The target is the alanyl-tRNA editing protein AlaX-M from Saccharolobus solfataricus. The site is a patch where its N-terminal segment and a polar hairpin lie beside a hydrophobic, proline-rich surface, and the binder is a nanobody that reaches it with all three CDR loops.

Target sequence: MTEELYLKDSYIKEFEGRVVRIEGNYVILDKTAFYPGGGGLDNDTGFLVNEKGERISVTEVKRGENGEILHKIDQNGSLNVNEKVIGTIDWDRRYRMMRLHTASHIVAALAYRKFGALITGGHISPEQAKDDFNVENKDTLIELINEANEIIKKDIELKIYFLPREEALMIPAIVKLAGRNPPQIPIWRIVEIPGIDIQADGGPHVKNTKEIGEIVLLKVENKGKGRKRVYYTVKP

Starting nanobody: EVQLVESGGGLVQPGRSLTLSCAASGFTVSAYEMGWYRQAPGKQRELVAAIYLTVIDYADSVKGRFTISRDNAKNSIYLQMNSLRPEDTALYYCAAIQIFSDIYYWGQGTQVTVSS

Predicted complex (target, then binder):
Amino acid sequence: MTEELYLKDSYIKEFEGRVVRIEGNYVILDKTAFYPGGGGLDNDTGFLVNEKGERISVTEVKRGENGEILHKIDQNGSLNVNEKVIGTIDWDRRYRMMRLHTASHIVAALAYRKFGALITGGHISPEQAKDDFNVENKDTLIELINEANEIIKKDIELKIYFLPREEALMIPAIVKLAGRNPPQIPIWRIVEIPGIDIQADGGPHVKNTKEIGEIVLLKVENKGKGRKRVYYTVKP
Amino acid sequence: EVQLVESGGGLVQPGRSLTLSCAASGFTVSAYEMGWYRQAPGKQRELVAAIYLTVIDYADSVKGRFTISRDNAKNSIYLQMNSLRPEDTALYYCAAIQIFSDIYYWGQGTQVTVSS
Repeated sequence: MTEELYLKDSYIKEFEGRVVRIEGNYVILDKTAFYPGGGGLDNDTGFLVNEKGERISVTEVKRGENGEILHKIDQNGSLNVNEKVIGTIDWDRRYRMMRLHTASHIVAALAYRKFGALITGGHISPEQAKDDFNVENKDTLIELINEANEIIKKDIELKIYFLPREEALMIPAIVKLAGRNPPQIPIWRIVEIPGIDIQADGGPHVKNTKEIGEIVLLKVENKGKGRKRVYYTVKP
Repeated sequence: EVQLVESGGGLVQPGRSLTLSCAASGFTVSAYEMGWYRQAPGKQRELVAAIYLTVIDYADSVKGRFTISRDNAKNSIYLQMNSLRPEDTALYYCAAIQIFSDIYYWGQGTQVTVSS
């Protein structure tokens, strides 16, 4: 098992961990701030510093079949079981994904509120986000992005907290995204943008909407049958 | 190595109390969602109680009778079972749950039998 530090604090970018197991090029730690990907977001990259002070690149992070966080390293034999390491997240990469992730929650909430449209797919890299919508008109999406930017300017503080599953399932916004067979875990992590969006979510976010900056529309693609794919980024 | 070891089960008369303990090793209980589940013969495993941080969830059938607690210094969780009923008869499991991964780590279970 790996303690996932980003669940409590997305802003942990340097941490101390201990090597629990090594499997080929993968290292399992007792705790990590490296995000393994999921919810449409790419995984983190960065490095580990061993007890000799050597830097070892972390080129991929993923969740194993047993729920551990697997850190792919580029220097086999540089680490030993029980060794203490200092991990450092590629922060420019991570922070851009946090900005885009919170932005995508605002965009999704507005699309649903204004048009009853649900996002049917999405992906977030450090460079951009893309979301699929059931909308017919490109001008509708341009207006949506403009409205999202007005919300960002409201300086809204995010709230991250935990609820019993039965309480979370009484919130209609959460139910719209849970699908037909929601996970049976008894306590859920909730990410709320007050007055705008509330979702069960496991990924990293910025603490305040002002940190998103400005959402910039990159392009819109027609996907057929009234579906559009929207690409956007954040600036600066 | 991750281990969960339950203890405290036994045979008791209806209306009596038992305390179950689950000692964890290989991880820190405060970092995970921890829970008690039970399985009666011929039935599916069901949630009894869960704890994460300050949030607690109980099954309706045990509310007011059972109390989950966590002792971080002993790296353990407990289930205080009061006013036991024959329908509480089951094999009780400790579980650690990786939040948002739906991955469960189980102990071996401890038997609780409530009979008149």

All structures and binding changes here come from a computer model's assessment of each variant's interface, not from measurement. Residues are numbered sequentially along each chain, not by an antibody scheme. Each trial alters the template, the best design so far. Swapped residues always belong to the binder, and the residues they touch to the target.

## Trial 1: CDR3

What does Ala96Trp + Phe100Glu + Tyr105Thr do? Ala96 and Tyr105 touch target Met1, Tyr105 hydrogen-bonds to the Asn66 backbone, and Phe100 lies against Ala200, Asp201 and Gly202.

Prediction: Binding is greatly reduced, and the template stays. No reliable pose emerges, so crowding by tryptophan and the loss of two aromatic contacts are only possible causes.

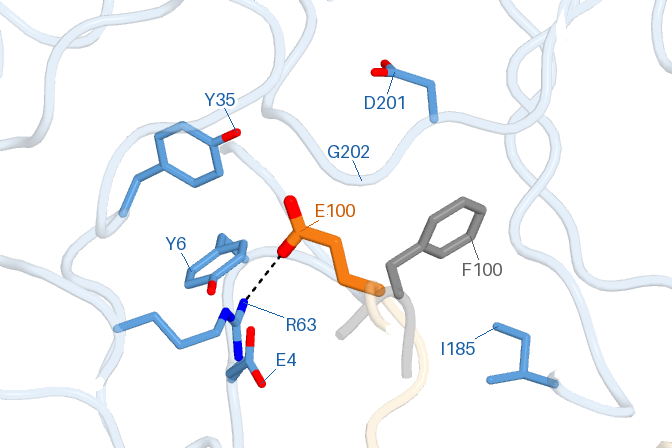
Phe100Glu near target Glu4, Arg63 and Gly202, with the old side chain gray, the new one orange and target residues blue. Each close-up shows one of several predicted models, with close polar atoms joined by dashes; the text follows the consensus of the predictions, so the two can differ.

## Trial 2: CDR2 and CDR3

How does Val55Thr + Asp102Glu + Ile103Val fare? Val55 touches target Phe162, Leu163, Pro164 and Ile187, Asp102 meets Pro183, and Ile103 meets Asn66 and Gly67.

Prediction: There is a large reduction in binding. The nanobody cannot be placed with confidence, leaving no contacts to explain why such conservative swaps cost so much.

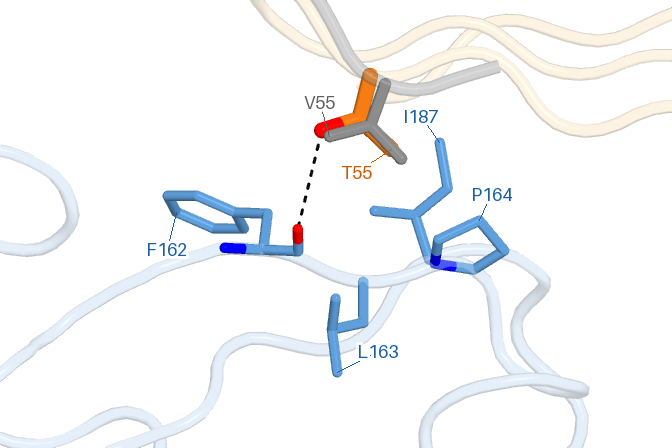
Val55Thr among target Phe162, Leu163, Pro164 and Ile187.

## Trial 3: CDR1 and CDR2

What follows from Glu33Phe + Val55Phe + Tyr58His? Glu33 touches target Pro186 and hydrogen-bonds to the Ile187 backbone, Val55 sits by Phe162 and Pro164, and Tyr58 has no steady partner.

Prediction: Binding is sharply reduced. The pose is uncertain, though two new rings may be too bulky around target Ile187.

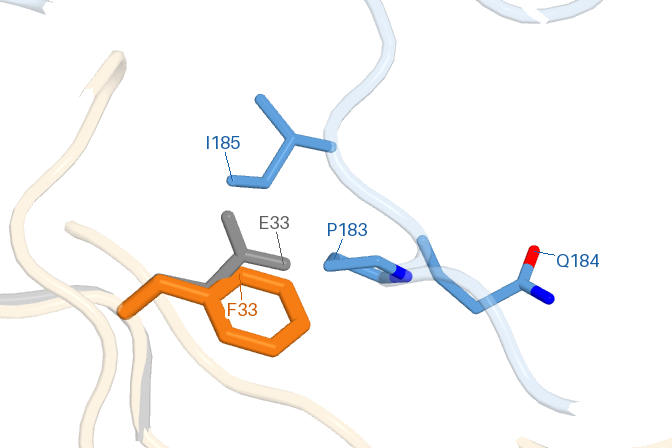
Glu33Phe near target Pro183, Gln184 and Ile185, with the old binder laid onto the new pose.

## Trial 4: Beside two prolines

Does Ala50Ile + Asp57Thr + Ser101Trp shift binding? Ala50 rests on target Pro186 and Asp57 on Pro164, while Ser101 makes no lasting contact.

Prediction: Binding is essentially unchanged, so the template stays. Ile50 adds target Ile187, Thr57 keeps Pro164, and Trp101 meets Arg63 and hydrogen-bonds to Glu4. Contacts lost elsewhere with Pro186 and Leu163 may offset these gains.

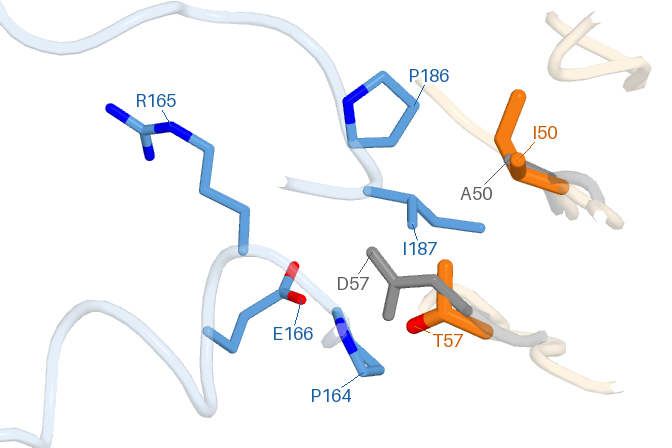
Asp57Thr + Ala50Ile beside target Pro164, Pro186 and Ile187.

## Trial 5: CDR1 and CDR3

What happens with Ala31Lys + Tyr32Ile + Phe100Trp? Ala31 touches target Glu3, Tyr32 covers Met1 and hydrogen-bonds to the Thr2 and Glu3 backbones, and Phe100 lies along Ala200 to Gly202.

Prediction: Binding is reduced. Trp100 reaches more of the target, including Trp188 and Arg189, and Lys31 forms a salt bridge with Glu3. However, Lys31 also approaches the like-charged Lys8, and Ile32 loses the backbone bonds, which together may outweigh the gains.

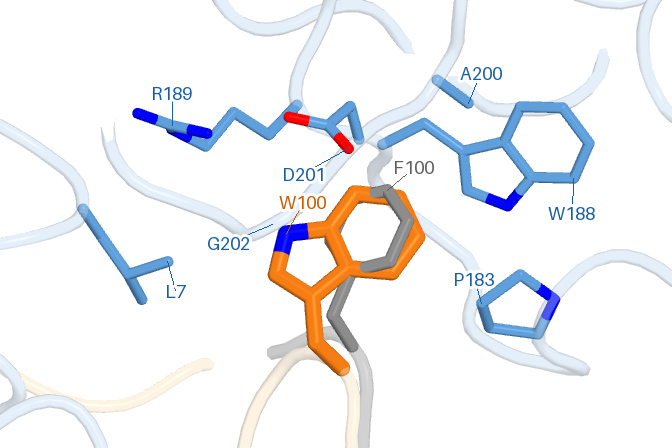
Phe100Trp among target Leu7, Trp188, Arg189 and Asp201.

## Trial 6: CDR2

How does Thr54Glu + Val55Thr + Asp57Ala compare? Thr54 has no steady partner, Val55 nestles against target Phe162 to Pro164 and Ile187, and Asp57 touches Pro164.

Prediction: Binding is greatly improved, and this becomes the template. Thr55, shaped like valine, keeps those contacts and adds a hydrogen bond to the target's Phe162 backbone. Ala57 meets Pro164 without a charge, and Glu54 stays free. Since Val55Thr also appeared in trial 2, any benefit from it probably depends on the accompanying swaps.

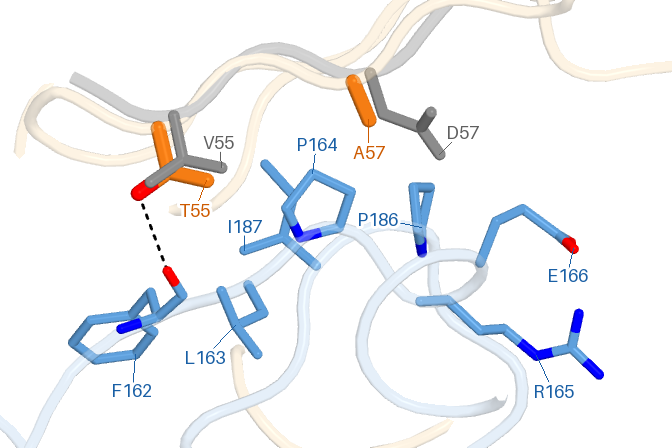
Val55Thr + Asp57Ala beside target Phe162, Pro164 and Ile187.

## Trial 7: Three hydrogen-bonding residues

What does Tyr32Lys + Glu33Gln + Gln98Ala bring? Tyr32 bonds to the target backbone at Thr2 and Glu3, Glu33 at Ile187, and Gln98 at Thr2. Gln98 also bonds to Glu4.

Prediction: Binding is about the same, and the swaps are dropped. Gln33 keeps its backbone bond, while Ala98 only grazes the target. A salt bridge from Lys32 to Glu4 may compensate.

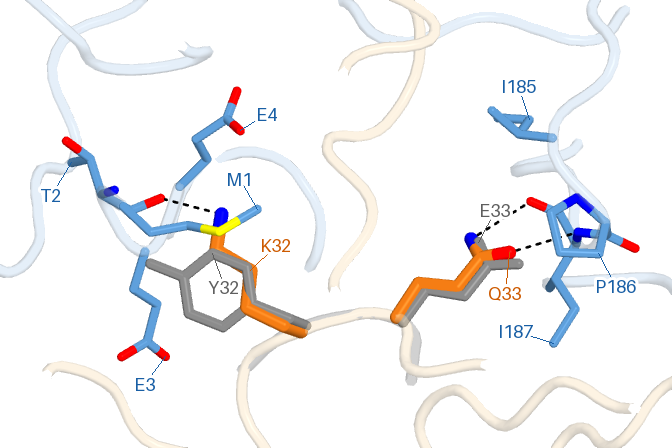
Tyr32Lys + Glu33Gln near target Thr2, Glu4 and Ile187.

## Trial 8: Around target Phe162

Where does Ala50Gly + Tyr52Leu + Leu53Tyr lead? Ala50 touches target Pro186, Tyr52 spans Phe162 and Ile187, and Leu53 meets Phe162.

Prediction: The swaps reduce binding. Leu52 keeps both partners and Tyr53 adds Lys8, but Gly50 hardly reaches the target, and the binder loses its Thr55 bond to Phe162 and its Gln98 bond to Glu4. Smaller side chains at 50 and 52 may seat the loop less snugly.

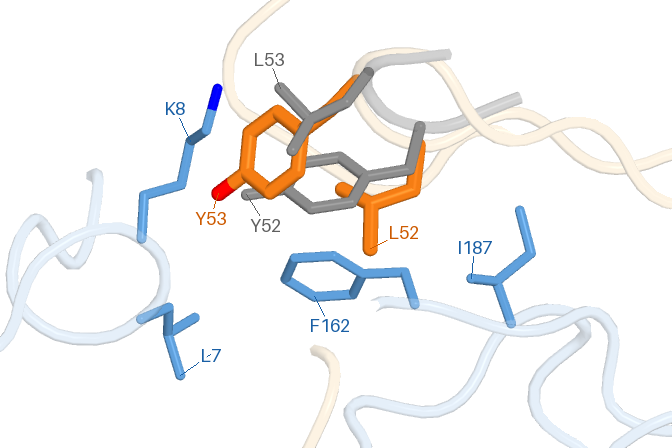
Tyr52Leu + Leu53Tyr near target Lys8, Phe162 and Ile187.

## Trial 9: The middle of CDR3

What comes of Gln98Asn + Phe100Val + Asp102Glu? Gln98 bonds to target Thr2 and Glu4. Phe100 touches Pro182, Pro183 and Ala200 to Gly202, while Asp102 touches Pro183 and bonds to the Gln184 backbone.

Prediction: A slight improvement in binding makes this the template. Asn98 retains the Glu4 bond, Val100 shifts to Leu7 and Arg63, and Glu102 lies on Pro183 and Ile185. Binder Ile99 and Ser101 gain contacts too, suggesting that the loop settles a little better.

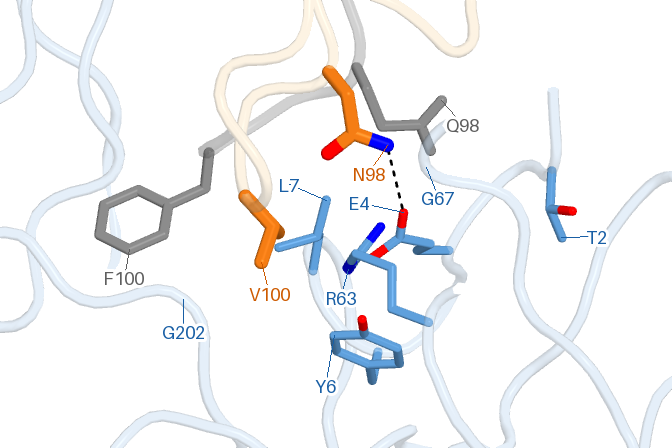
Phe100Val + Gln98Asn near target Glu4, Leu7 and Arg63.

## Trial 10: Polar to nonpolar

How does Tyr52Met + Thr55Ile + Asn98Phe perform? Tyr52 touches target Phe162 and Ile187, Thr55 bonds to the Phe162 backbone, and Asn98 bonds to Glu4.

Prediction: Binding is strongly reduced. Met52 keeps its partners, but neither Ile55 nor Phe98, now against Met1 and Gly67, can form a side-chain hydrogen bond. Binder Tyr105 also releases Met1 and Asn66. Losing these polar anchors plausibly contributes.

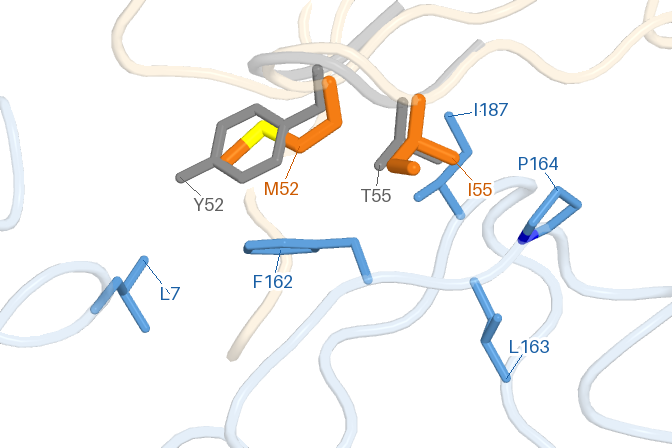
Thr55Ile + Tyr52Met beside target Phe162, Pro164 and Ile187.

## Trial 11: Moving a charge

What is the effect of Glu33Leu + Ile103Val + Tyr104Glu? Glu33 touches target Pro186 and bonds to the Ile187 backbone, Ile103 meets Asn66, and Tyr104 covers Ile185.

Prediction: Binding hardly changes, and the template stands. Leu33 lies along target Ile185 to Ile187, Val103 adds Gly67, and Glu104 finds no steady partner. A better hydrophobic match at 33 may balance the loss at 104.

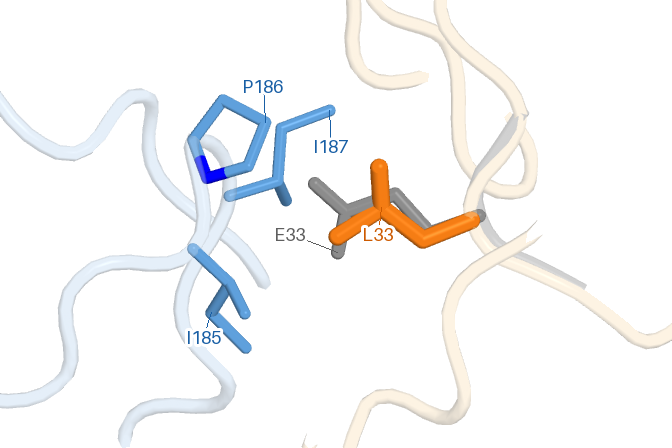
Glu33Leu beside target Ile185, Pro186 and Ile187.

## Trial 12: Moving tyrosines

What does Thr55Tyr + Ile97Tyr + Tyr104Gln do? Thr55 bonds to the target's Phe162 backbone, Ile97 touches Ile185 and Pro186, and Tyr104 also meets Ile185.

Prediction: Binding is much reduced, with no dependable pose. The new rings may not fit where compact side chains sat, but no single swap can be blamed.

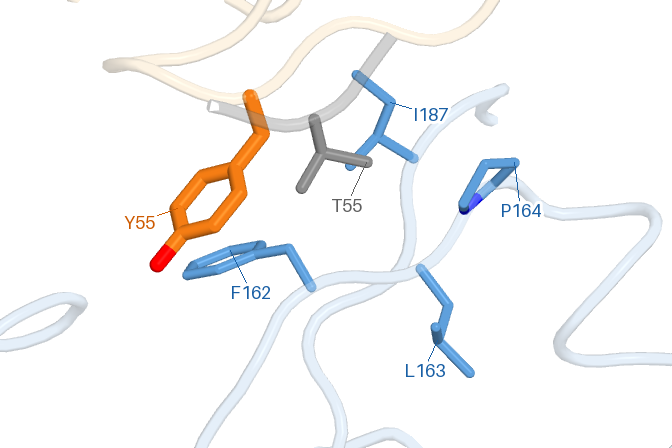
Thr55Tyr near target Phe162, Pro164 and Ile187.

## Trial 13: Positions 32, 33 and 103

How does Tyr32Thr + Glu33Leu + Ile103Val fare? Tyr32 touches target Met1 and bonds to the Thr2 backbone, Glu33 bonds to the Ile187 backbone beside Pro186, and Ile103 meets Asn66.

Prediction: Binding is improved, giving a new template. Both backbone bonds disappear, yet Thr32 keeps Met1, Leu33 covers Pro186 and Ile187, and Val103 keeps Asn66. Leucine probably suits that nonpolar surface, though the advantage over trial 11 must involve adding Thr32, retaining Tyr104, or both. The template now holds every swap from trial 2, showing how much context matters.

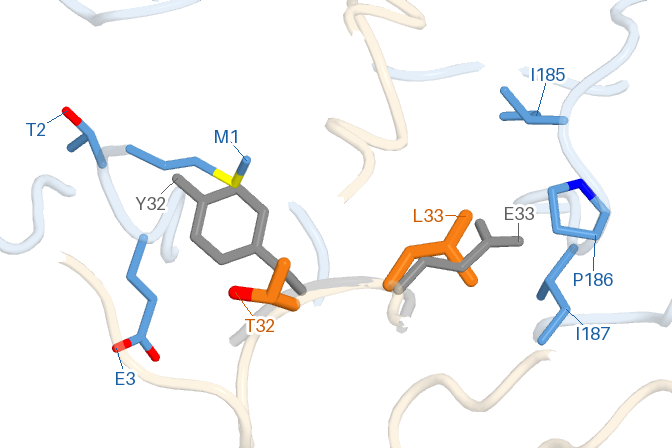
Glu33Leu + Tyr32Thr near target Met1, Pro186 and Ile187.

## Trial 14: A tyrosine and two isoleucines

What follows from Tyr52Met + Ile97Ser + Ile99Asp? Tyr52 and Ile99 both touch target Phe162, and Ile97 rests on Ile185 and Pro186.

Prediction: A large reduction in binding follows. Met52 keeps its partners and Asp99 forms a salt bridge with Lys8, but Ser97 scarcely reaches the target. The charge pair probably cannot repay the lost hydrophobic packing.

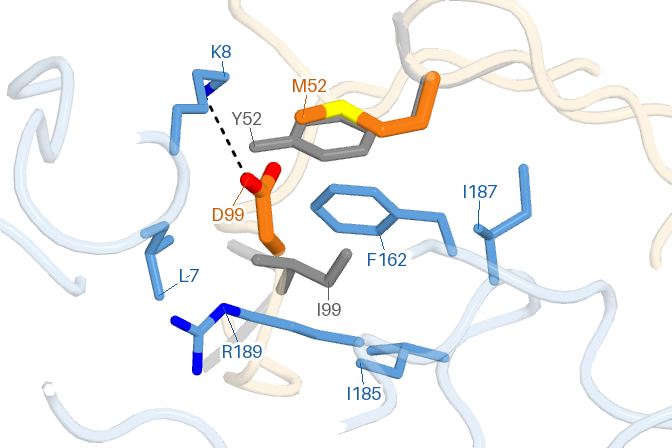
Ile99Asp + Tyr52Met near target Leu7, Lys8 and Phe162.

## Trial 15: Longer side chains

What happens with Ala50Trp + Asn98Gln + Ser101Gln? Ala50 touches target Pro186, Asn98 bonds to Glu4, and Ser101 meets Arg63.

Prediction: Binding is greatly reduced, and the pose is unresolved. Earlier templates accommodated Gln98, so the bulk of Trp50 is a likelier, though unproven, cause.

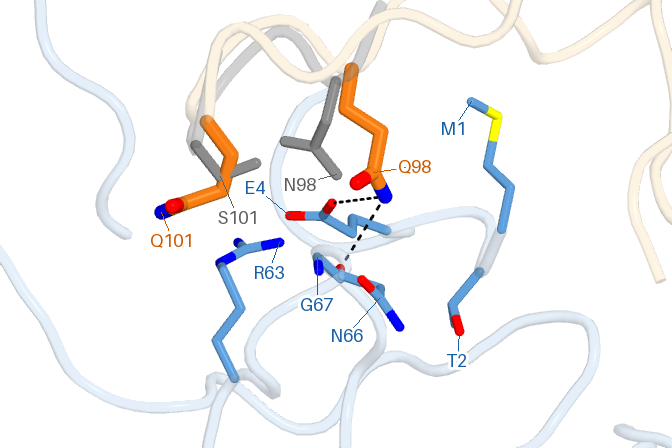
Asn98Gln + Ser101Gln near target Glu4, Arg63 and Gly67.

## Trial 16: A valine and two phenylalanines

Where does Ala50Val + Thr55Phe + Tyr104Phe lead? Ala50 touches target Pro186, Thr55 bonds to the Phe162 backbone, and Tyr104 covers Ile185.

Prediction: The swaps sharply reduce binding. Val50 shifts to Ile187 and Phe104 keeps Ile185, but Phe55 loses Phe162 entirely. Binder Tyr52 and Leu53 also shed contacts, suggesting that the ring at 55 pushes CDR2 away.

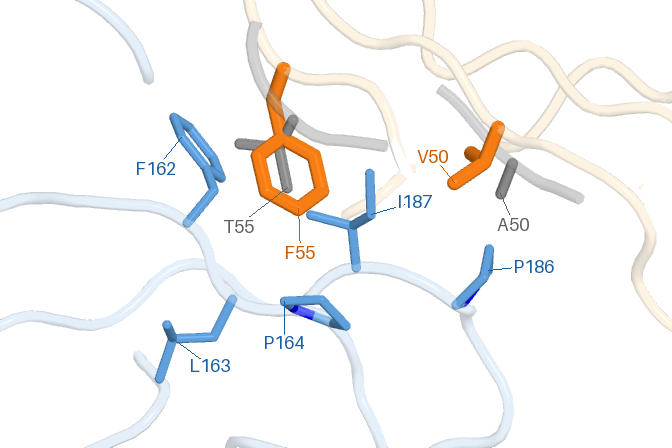
Thr55Phe + Ala50Val beside target Phe162, Pro164 and Ile187.

## Trial 17: One swap per loop

Does Gly26Met + Ala57Val + Ile97Met shift binding? Gly26 brushes target Met1, Ala57 touches Pro164, and Ile97 meets Ile185 and Pro186.

Prediction: Binding is effectively unchanged, so the template stays. Met26 remains peripheral, Val57 adds Ile187, and Met97 keeps both partners, apparently preserving the hydrophobic fit.

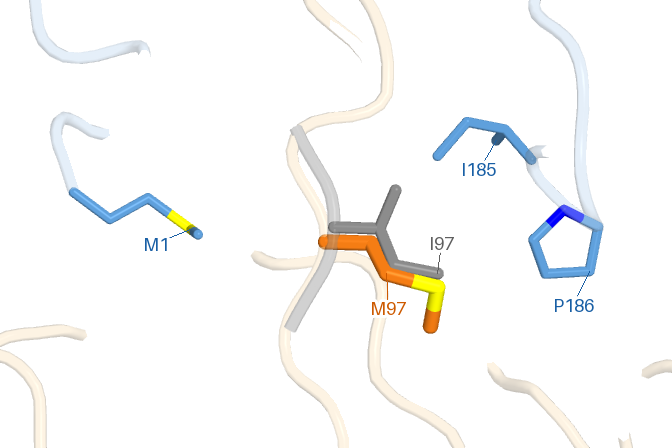
Ile97Met beside target Met1, Ile185 and Pro186.

## Trial 18: Positions 32, 33 and 53

What does Thr32Val + Leu33Met + Leu53Glu bring? Thr32 touches target Met1, Leu33 covers Pro186 and Ile187, and Leu53 meets Lys8 and Phe162.

Prediction: Binding stays about level, and the template is kept. Val32 retains Met1, Met33 adds Ile185, and Glu53 forms a salt bridge with Lys8. The cost of stripping water from those charges may cancel their attraction.

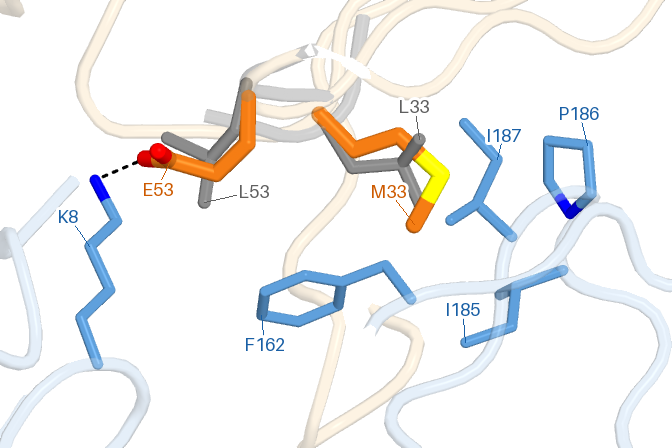
Leu33Met + Leu53Glu near target Lys8, Phe162 and Pro186.

## Trial 19: Three new rings

How does Ala31His + Asn98Tyr + Ile99Trp compare? Ala31 touches target Glu3, Asn98 bonds to Glu4, and Ile99 meets Phe162.

Prediction: Binding is reduced. His31 bonds to Glu3 and Lys8, Tyr98 trades Glu4 for the Thr2 backbone, and Trp99 reaches Ile187 to Arg189. Meanwhile binder Ile97 loses Ile185 and Val100 loses Leu7 and Arg63, so the rings may displace their CDR3 neighbours.

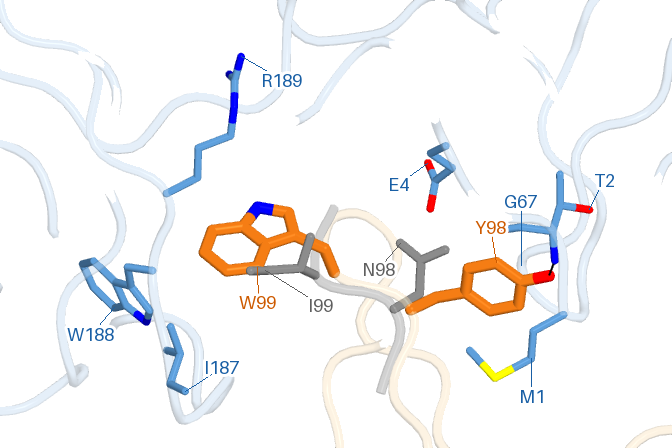
Ile99Trp + Asn98Tyr near target Thr2, Glu4, Trp188 and Arg189.

## What this target wants

The best design comes from trial 13 and carries the swaps of trials 6, 9 and 13. Its modelled interface is confident, and predicted binding is greatly improved over the start.

Final nanobody: EVQLVESGGGLVQPGRSLTLSCAASGFTVSATLMGWYRQAPGKQRELVAAIYLETIAYADSVKGRFTISRDNAKNSIYLQMNSLRPEDTALYYCAAINIVSEVYYWGQGTQVTVSS

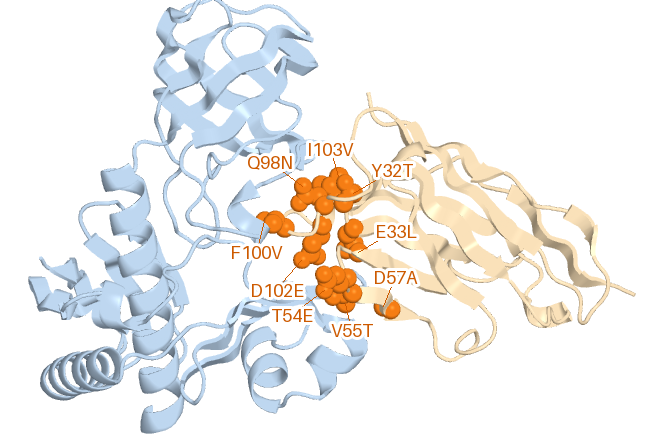
The final complex, with the target pale blue, the binder pale orange and side chains that differ from the start as orange spheres.

Because swaps always came in groups, preferences at single positions are inferences. The predictions favor hydrophobic cover over target Phe162, Pro164 and Ile185 to Ile187, supplied by binder Leu33, Tyr52, Ile97, Ile99 and Tyr104, with alanine sufficient at 50 and 57. Methionine appears tolerated at 33 and 97.

They also favor compact hydrogen-bonding residues: binder Thr55 for the target's Phe162 backbone, and Asn98 for Glu4. Toward the N-terminal side, binder Thr32 and Tyr105 hold target Met1, while the modestly sized Val100 meets Leu7 and Arg63.

The predictions argue against aromatic rings at binder positions 55, 97 and 98, tryptophan at 50, 96, 99 or 100, replacing Tyr52, and making the isoleucines at 97 and 99 polar. No variant with a new salt bridge improves predicted binding, and wider contact from a large side chain does not appear to pay when its neighbours lose theirs.